Shaping a nanobody against 6-carboxy-5,6,7,8-tetrahydropterin synthase

The target is 6-carboxy-5,6,7,8-tetrahydropterin synthase from Chlorobiales, or possibly one domain of it. Its site consists mainly of a helical stretch and the loop that follows, where small nonpolar side chains lie between polar and charged ones.

Target sequence: MRKEPVKTELCLKFEFCASHSLSVREEPHEHLWRVSVSLSGEIQHGMIVNLPDVRQAFEAVLAPLRHSFLNENPILPSDAQATPTCETLSAFLFNAFDECLTKAFKPQNPTVQLGSVEVAICEPTGFEWGSVKRTRA

Starting nanobody, 119 residues: EVQLVESGGGVVQPGGSLRLSCAASGSISGNRHMAWYRQAPGKQRELVALIKYNGEIHSADSVKGRFTISRVNAKDTVYLQMNSLRPEDTALYYCYMLLVGGFGSTEYWGQGTLVTVSS

Predicted structure:
């Protein structure tokens, strides 16, 4: 009888405020954006990665987005600036977090891998209207 | 509680210079990103410059080469050196701190200091 391997995921949650517009006639609107990230890897020395350290590094990726007008934010690629949506933000953040993980954390634990990034768009009260999850295939 | 106090704003002619200062006080525990934002009347607030907890700097394209963010060794004071000022730099400038703890983060804003660039 073959046993399936156990998968361990580290889950991280973030949120930030930023505004966007989806058409030239639309006034910019501020939204709360929630970001959920999953990482996988083998447990080494009791952890996949140091949680405070990875949280710090990923906050550094998010910092330039905070309280900005996403359509004019130079950190975003042109497609995300043209249409700042859950889809384009999740694509940007997946690539940015994956690069960050590779540079800063894979030297300590080569098995660590970004699993998914989910971006949700919310009312200021926190009610989540919708989300897009980008997952490693 | 952290308090941020800006200073250094004022009226200056085009091509002139100003240096904004932001002093942070209170109980600061954790790593911090510090930034300057600005908001002109009728416009969206925009990030001007950010210095990350590790010293890495990001600046808006509109101010690159003209504005420089810096932080002193104590990391409780941040400056914005503004050179070659233009009328479009006229705005209320806000100091900002993102304080990142082990399990959460908190945002702090200053009250703002006005910069007016006019001939």
């Amino acid at each position: 009888m073959r046993k399936e391997p156990v998968k361990t995921e580290l889950c991280l949650k973030f949120e930030f405020c930023a505004s966007h517009s989806l058409s030239v006639r639309e006034e910019p609107h501020e939204h709360l954006w929630r970001v959920s990230v999953s990482l996988s890897g083998e447990i080494q020395h009791g952890m996949i990665v140091n949680l405070p350290d990875v949280r710090q590094a990923f906050e550094a990726v998010l910092a330039p987005l905070r309280h900005s007008f996403l359509n004019e934010n130079p950190i975003l690629p042109s497609d995300a600036q043209a249409t700042p949506t859950c889809e384009t933000l999740s694509a940007f953040l997946f690539n940015a977090f994956d690069e960050c993980l590779t540079k800063a954390f894979k030297p300590q634990n080569p098995t660590v891998q970004l699993g998914s990034v989910e971006v949700a768009i919310c009312e200021p009260t926190g009610f989540e209207w919708g989300s897009v999850k980008r997952t490693r295939a | 509680e952290v308090q941020l106090v800006e200073s250094g704003g004022g009226v200056v002619q085009p091509g002139g210079s100003l240096r904004l200062s932001c002093a942070a006080s209170g109980s600061i525990s954790g790593n911090r990103h510090m930034a300057w934002y600005r908001q002109a009347p009728g416009k969206q607030r925009e990030l001007v410059a950010l210095i990350k907890y590790n010293g890495e700097i990001h600046s808006a394209d509109s101010v690159k080469g003209r504005f420089t963010i810096s932080r002193v060794n104590a990391k409780d004071t941040v400056y914005l050196q503004m050179n070659s000022l233009r009328p479009e730099d006229t705005a209320l400038y806000y100091c900002y701190m993102l304080l990142v703890g082990g399990f959460g983060s908190t945002e702090y804003w200053g009250q703002g200091t006005l910069v007016t660039v006019s001939s």

Numbering runs sequentially along each chain and follows no antibody scheme. The nanobody meets the helical stretch with its three binding loops, CDR1 to CDR3, while its framework helps to cover the target's loop. All structures and binding effects here are computed and still await experimental testing. Each step makes replacements in the nanobody and is compared with the current lead, initially the starting design.

The first step puts tyrosine in place of Gly102 in CDR3, and predicted affinity decreases sharply. The glycine only grazes the target's Pro52 and Arg55, and the variant has no reliable binding pose. A ring may crowd this spot, or the loop may need glycine's flexibility.

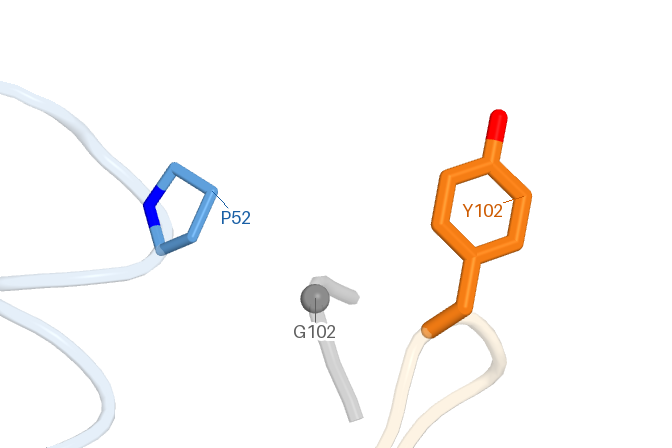
Tyrosine in place of Gly102, overlaid on the earlier pose near target Pro52, with the old side chain gray, the new one orange and target residues blue. Only one of the repeated predictions is pictured each time, with dashes for its possible hydrogen bonds; the text goes by what most predictions agree on, which may be fewer bonds.

Next come tyrosine in place of His33 in CDR1, threonine in place of Val100 and arginine in place of Gly101, both in CDR3. Predicted affinity increases, and all three enter the current lead. Position 33 moves from the target's Ala60 to Ala63 and Pro64, a nonpolar surface suited to an aromatic ring. Thr100 keeps target Gln56 but loses Glu59, and position 101 makes no lasting contact before or after. This step cannot apportion the credit.

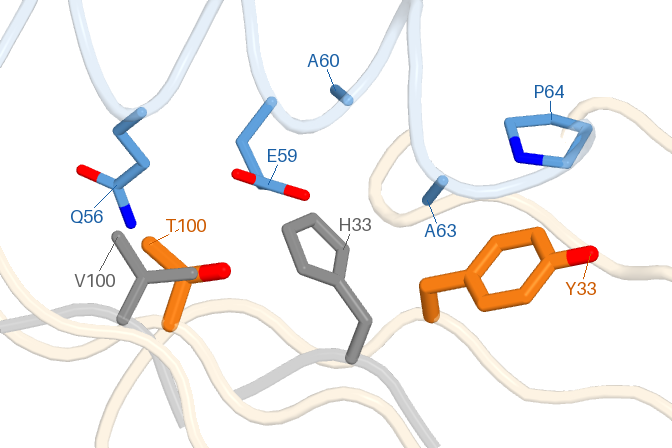
Tyrosine in place of His33 and threonine in place of Val100, with target Gln56, Glu59, Ala60, Ala63 and Pro64.

With asparagine in place of Glu107 in CDR3, predicted affinity decreases steeply. The glutamate forms a salt bridge with the target's Arg66, and both hydrogen-bonds to and rests against His67. Asparagine is shorter and uncharged, which probably explains why no dependable pose remains.

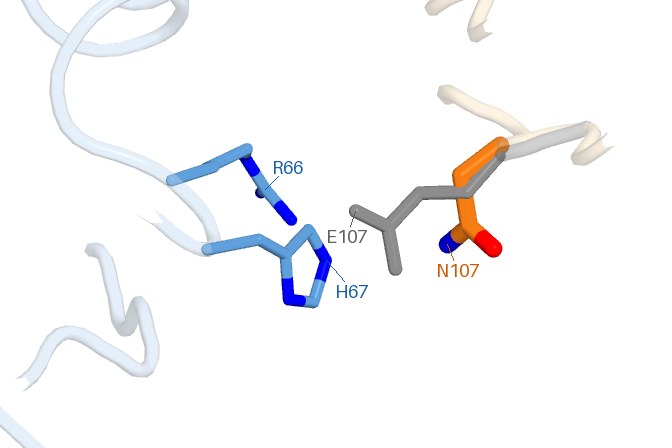
Asparagine in place of Glu107, overlaid on the earlier pose with target Arg66 and His67.

Threonine in place of Ser105 in CDR3 increases predicted affinity and is kept. The serine by now scarcely reaches the target's Glu59, whereas threonine packs against it. The added methyl group plausibly fills a small gap.

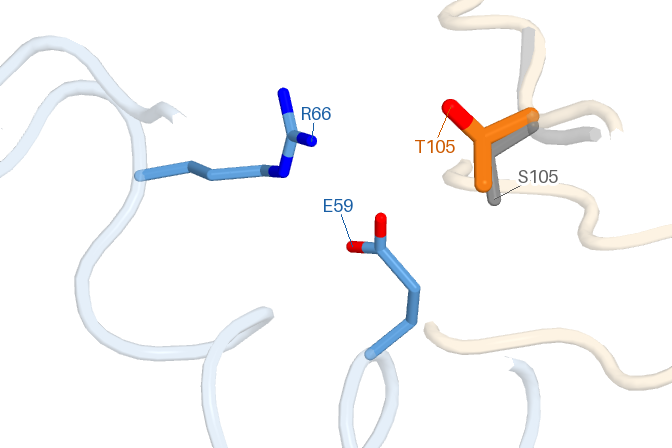
Threonine in place of Ser105, with target Glu59 and Arg66.

The following step puts aspartate in place of Asn31 in CDR1, and tyrosine in place of both Leu50 and Ser59 in CDR2. Predicted affinity decreases, so the lead stands. Asp31 preserves the hydrogen bond to the target's Gln56, Tyr50 adds Ile75 to its contact with Pro64, and position 59 still only brushes Pro74. These contacts do not explain the loss.

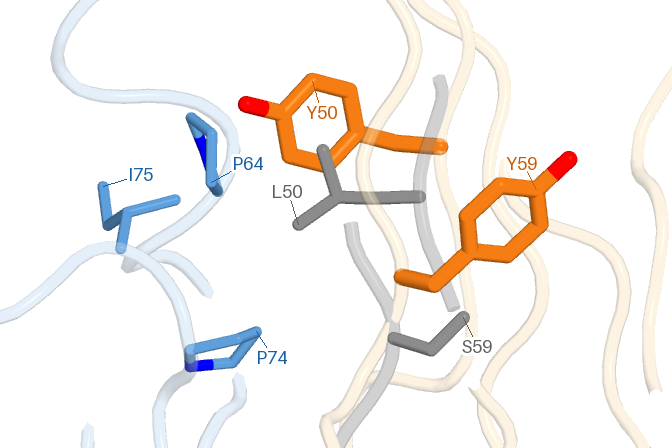
Tyrosine in place of Leu50 and Ser59, with target Pro64, Pro74 and Ile75.

Arginine in place of Gly30, phenylalanine in place of Leu98 and serine in place of Thr105 together bring a large decrease in predicted affinity. No reliable pose is found. Gly30 in CDR1 has no steady partner, but Leu98 in CDR3 lies against the target's Ala63 and Arg66, where a ring may be too bulky. Serine also undoes the earlier gain at 105.

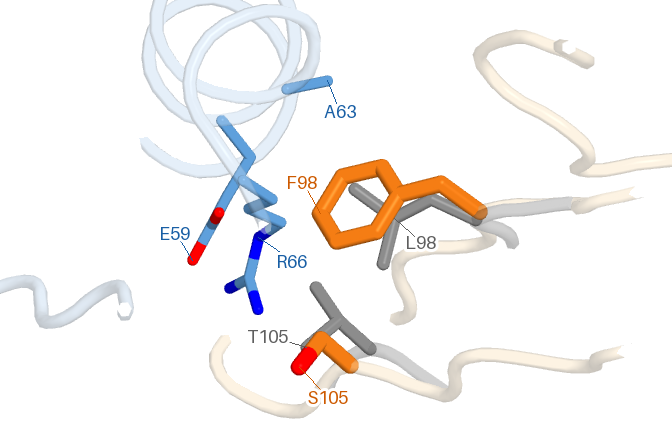
Phenylalanine in place of Leu98 and serine in place of Thr105, overlaid on the earlier pose with target Glu59, Ala63 and Arg66.

Another step combines tyrosine in place of Arg32, arginine in place of Leu99 and tyrosine in place of Gly102. Predicted affinity decreases greatly, and the pose is uncertain. Neither Arg32 in CDR1 nor Leu99 in CDR3 steadily touches the target in the lead. Tyr102, near target Pro52, was already costly alone and could account for the result.

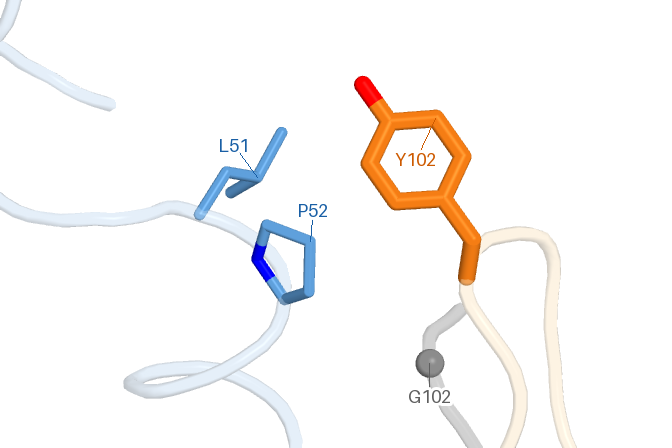
Tyrosine in place of Gly102, with target Leu51 and Pro52.

With tryptophan in place of Tyr33, aspartate in place of Leu50 and isoleucine in place of Leu98, predicted affinity decreases sharply. The original residues together cover the target's Ala63, Pro64 and Arg66, and the variant has no trustworthy pose. Burying a charge against proline is likely to be costly, though either change of shape could contribute.

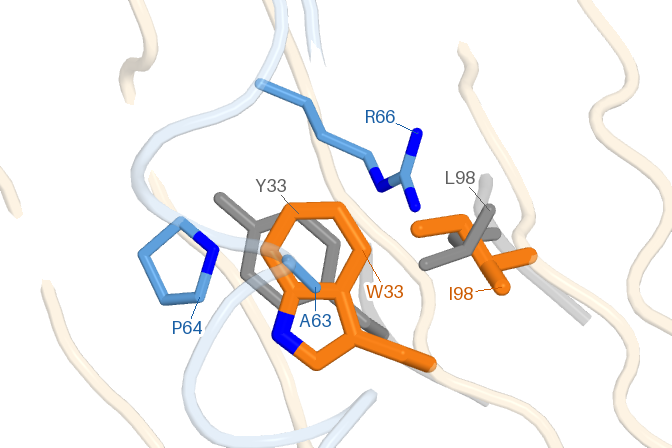
Tryptophan in place of Tyr33 and isoleucine in place of Leu98, with target Ala63, Pro64 and Arg66.

Phenylalanine in place of Tyr53 in CDR2, paired with tyrosine in place of Gly102, decreases predicted affinity by a wide margin. Phe53 keeps the target's Ala60 and adds Ala63. Tyr102 presses on target Pro52, but its neighbor Phe103 loses target Leu51, suggesting that the new ring disturbs CDR3.

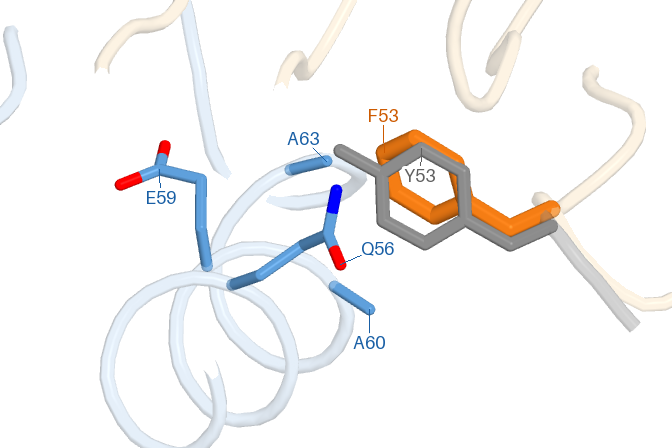
Phenylalanine in place of Tyr53, with target Gln56, Glu59, Ala60 and Ala63.

Next, histidine in place of Tyr33, valine in place of Thr100 and asparagine in place of Thr105 decrease predicted affinity steeply. Val100 touches the target's Glu59 as well as Gln56, and Asn105 hydrogen-bonds to Glu59. His33, however, trades target Pro64 for Ala60, and the lost packing on proline may outweigh those additions.

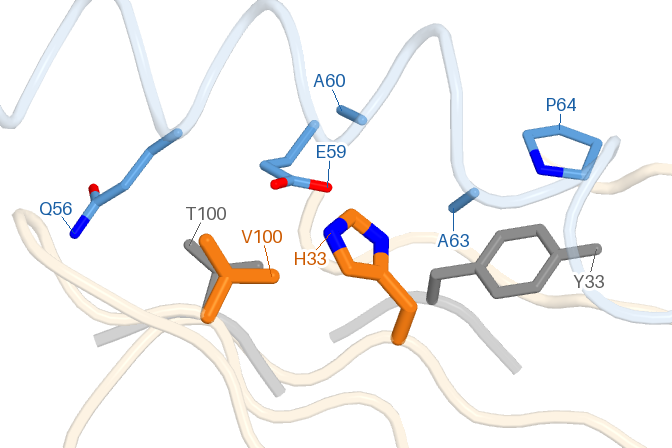
Valine in place of Thr100 and histidine in place of Tyr33, with target Gln56, Glu59, Ala60, Ala63 and Pro64.

Taken alone, arginine in place of Leu99 causes a large decrease in predicted affinity. The pose becomes unreliable even though the leucine has no steady contact with the target. It may instead support the shape of CDR3, a role ill suited to a long charged side chain.

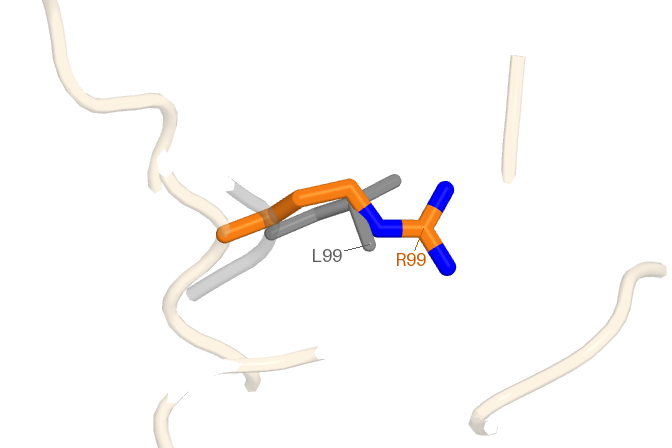
Arginine in place of Leu99, overlaid on the earlier pose, with no target residue near enough to draw.

The next step has phenylalanine in place of Tyr33, tyrosine in place of Leu50 and lysine in place of Tyr53. Predicted affinity decreases greatly. Phe33 retains the target's Ala63 and Pro64, and Tyr50 retains Pro64. Lys53, though, leaves target Ala60 and merely skims Gln56, while the nanobody's His58 loses target Ile75. Losing the ring at 53 is one plausible cause.

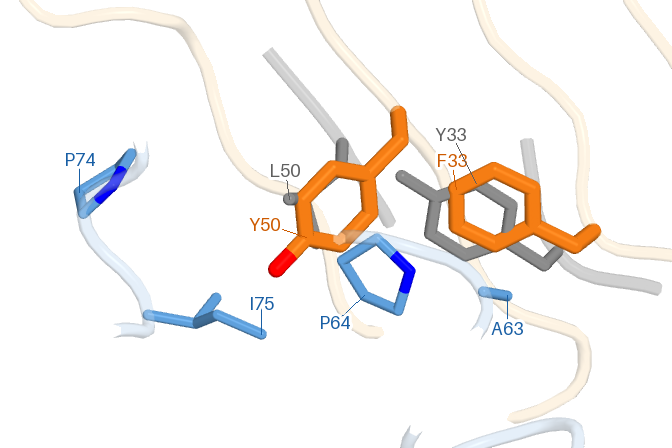
Phenylalanine in place of Tyr33 and tyrosine in place of Leu50, with target Ala63, Pro64, Pro74 and Ile75.

Histidine in place of Tyr33 and valine in place of Thr100, now with aspartate in place of Glu107, sharply decrease predicted affinity. The first two left a defined pose when combined with Asn105, but none is found here. Aspartate keeps the charge, yet may be too short to engage the target's Arg66 and His67.

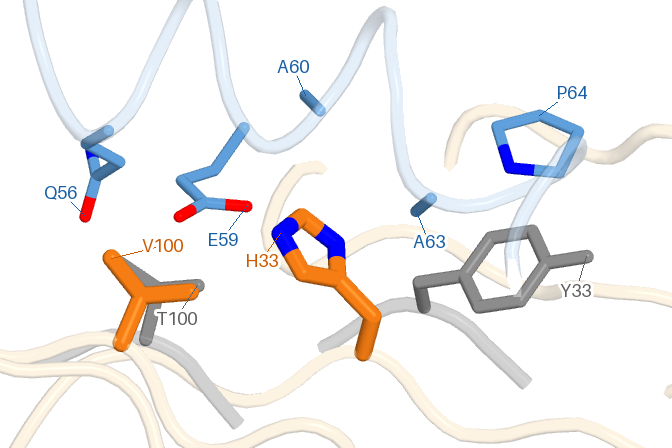
Valine in place of Thr100 and histidine in place of Tyr33, with target Gln56, Glu59, Ala60, Ala63 and Pro64.

With threonine in place of Lys52 in CDR2, phenylalanine in place of Tyr53 and alanine in place of Thr105, predicted affinity increases. All three join the lead. Position 52 gives up faint contacts with the target's Pro64 and Ile75, Phe53 stays on Ala60, and Ala105 still meets Glu59, so a hydroxyl seems unnecessary at 105. The backbones of the nanobody's Gly102 and Phe103 gain hydrogen bonds to target Gln56 and Arg55, respectively. CDR3 may be better seated, although no single replacement can be credited.

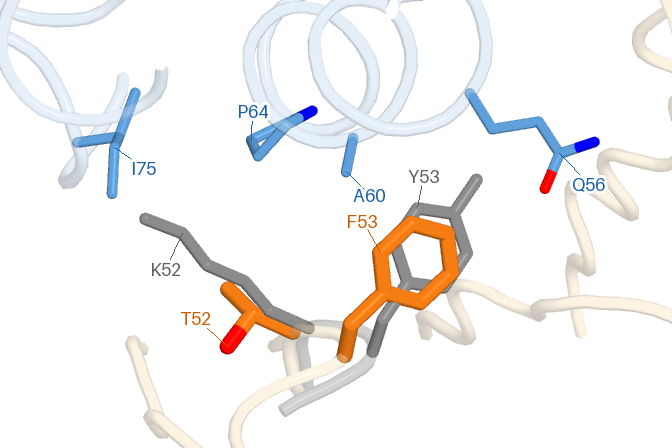
Phenylalanine in place of Tyr53 and threonine in place of Lys52, with target Gln56, Ala60, Pro64 and Ile75.

Tryptophan in place of Phe53 and leucine in place of Thr100 increase predicted affinity, and both are carried forward. Where phenylalanine touches only the target's Ala60, tryptophan also reaches its Val61, Glu99, Cys100 and Lys103. Leu100 adds target Ala60 to Gln56 and Glu59. The nanobody's Phe103 exchanges its hydrogen bond to target Arg55 for packing. Burying more surface probably drives the pair's gain.

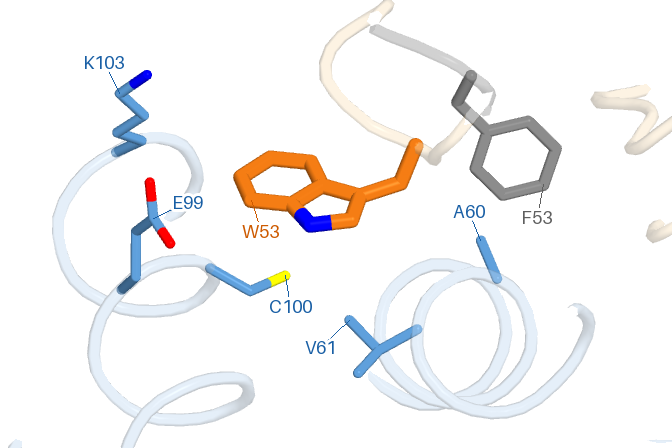
Tryptophan in place of Phe53, with the old binder overlaid on the new pose beside target Ala60, Val61, Glu99, Cys100 and Lys103.

Histidine in place of Tyr33, this time alone, decreases predicted affinity steeply. The smaller, more polar ring again leaves the target's Pro64 for Ala60 while keeping Ala63. The pose shifts, and the nanobody's Leu50 loses target Ile75. Tyrosine thus appears to help position the whole binder.

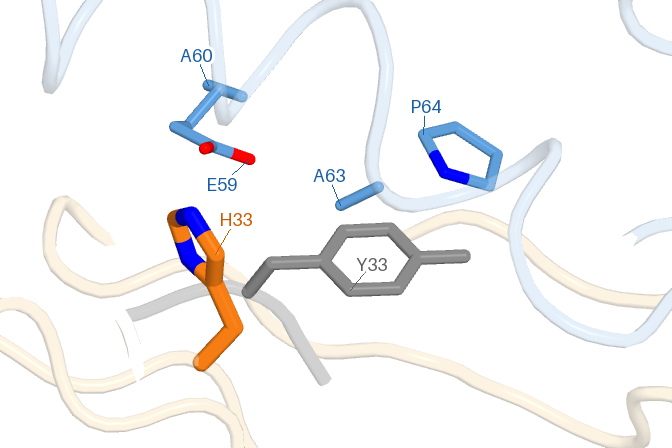
Histidine in place of Tyr33, with target Glu59, Ala60, Ala63 and Pro64.

The best design overall differs from the start by Tyr33, Thr52, Trp53, Leu100, Arg101 and Ala105. Its predicted affinity is far higher, and its interface is modelled with confidence.

Final nanobody: EVQLVESGGGVVQPGGSLRLSCAASGSISGNRYMAWYRQAPGKQRELVALITWNGEIHSADSVKGRFTISRVNAKDTVYLQMNSLRPEDTALYYCYMLLLRGFGATEYWGQGTLVTVSS

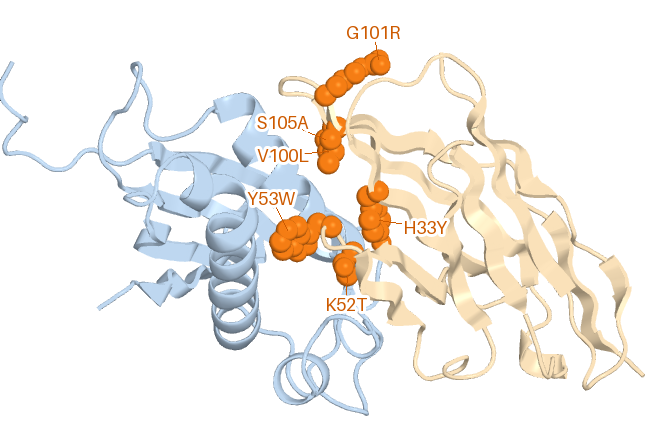
The final complex, with the target pale blue, the nanobody pale orange and side chains that differ from the start as orange spheres.

Against this target, the predictions favor broad nonpolar packing beside a charged anchor. The nanobody's Tyr33 covers target Ala63 and Pro64, flanked by leucines at 50 and 98. A large aromatic at 53, together with leucine at 100, covers the surface around target Ala60. Glu107 supplies the charge and reach for target Arg66 and His67, with the nanobody's Tyr37, Tyr96 and Trp109 packed around that histidine. CDR3 fares best with leucine at 99, glycine at 102 and a small methyl-bearing residue at 105.

The predictions argue against histidine at 33, arginine at 99, tyrosine at 102 and a shorter, neutral residue at 107. Aspartate at 107, lysine at 53 and substitutes for Leu50 or Leu98 also look unfavorable, although each was tried only alongside other replacements.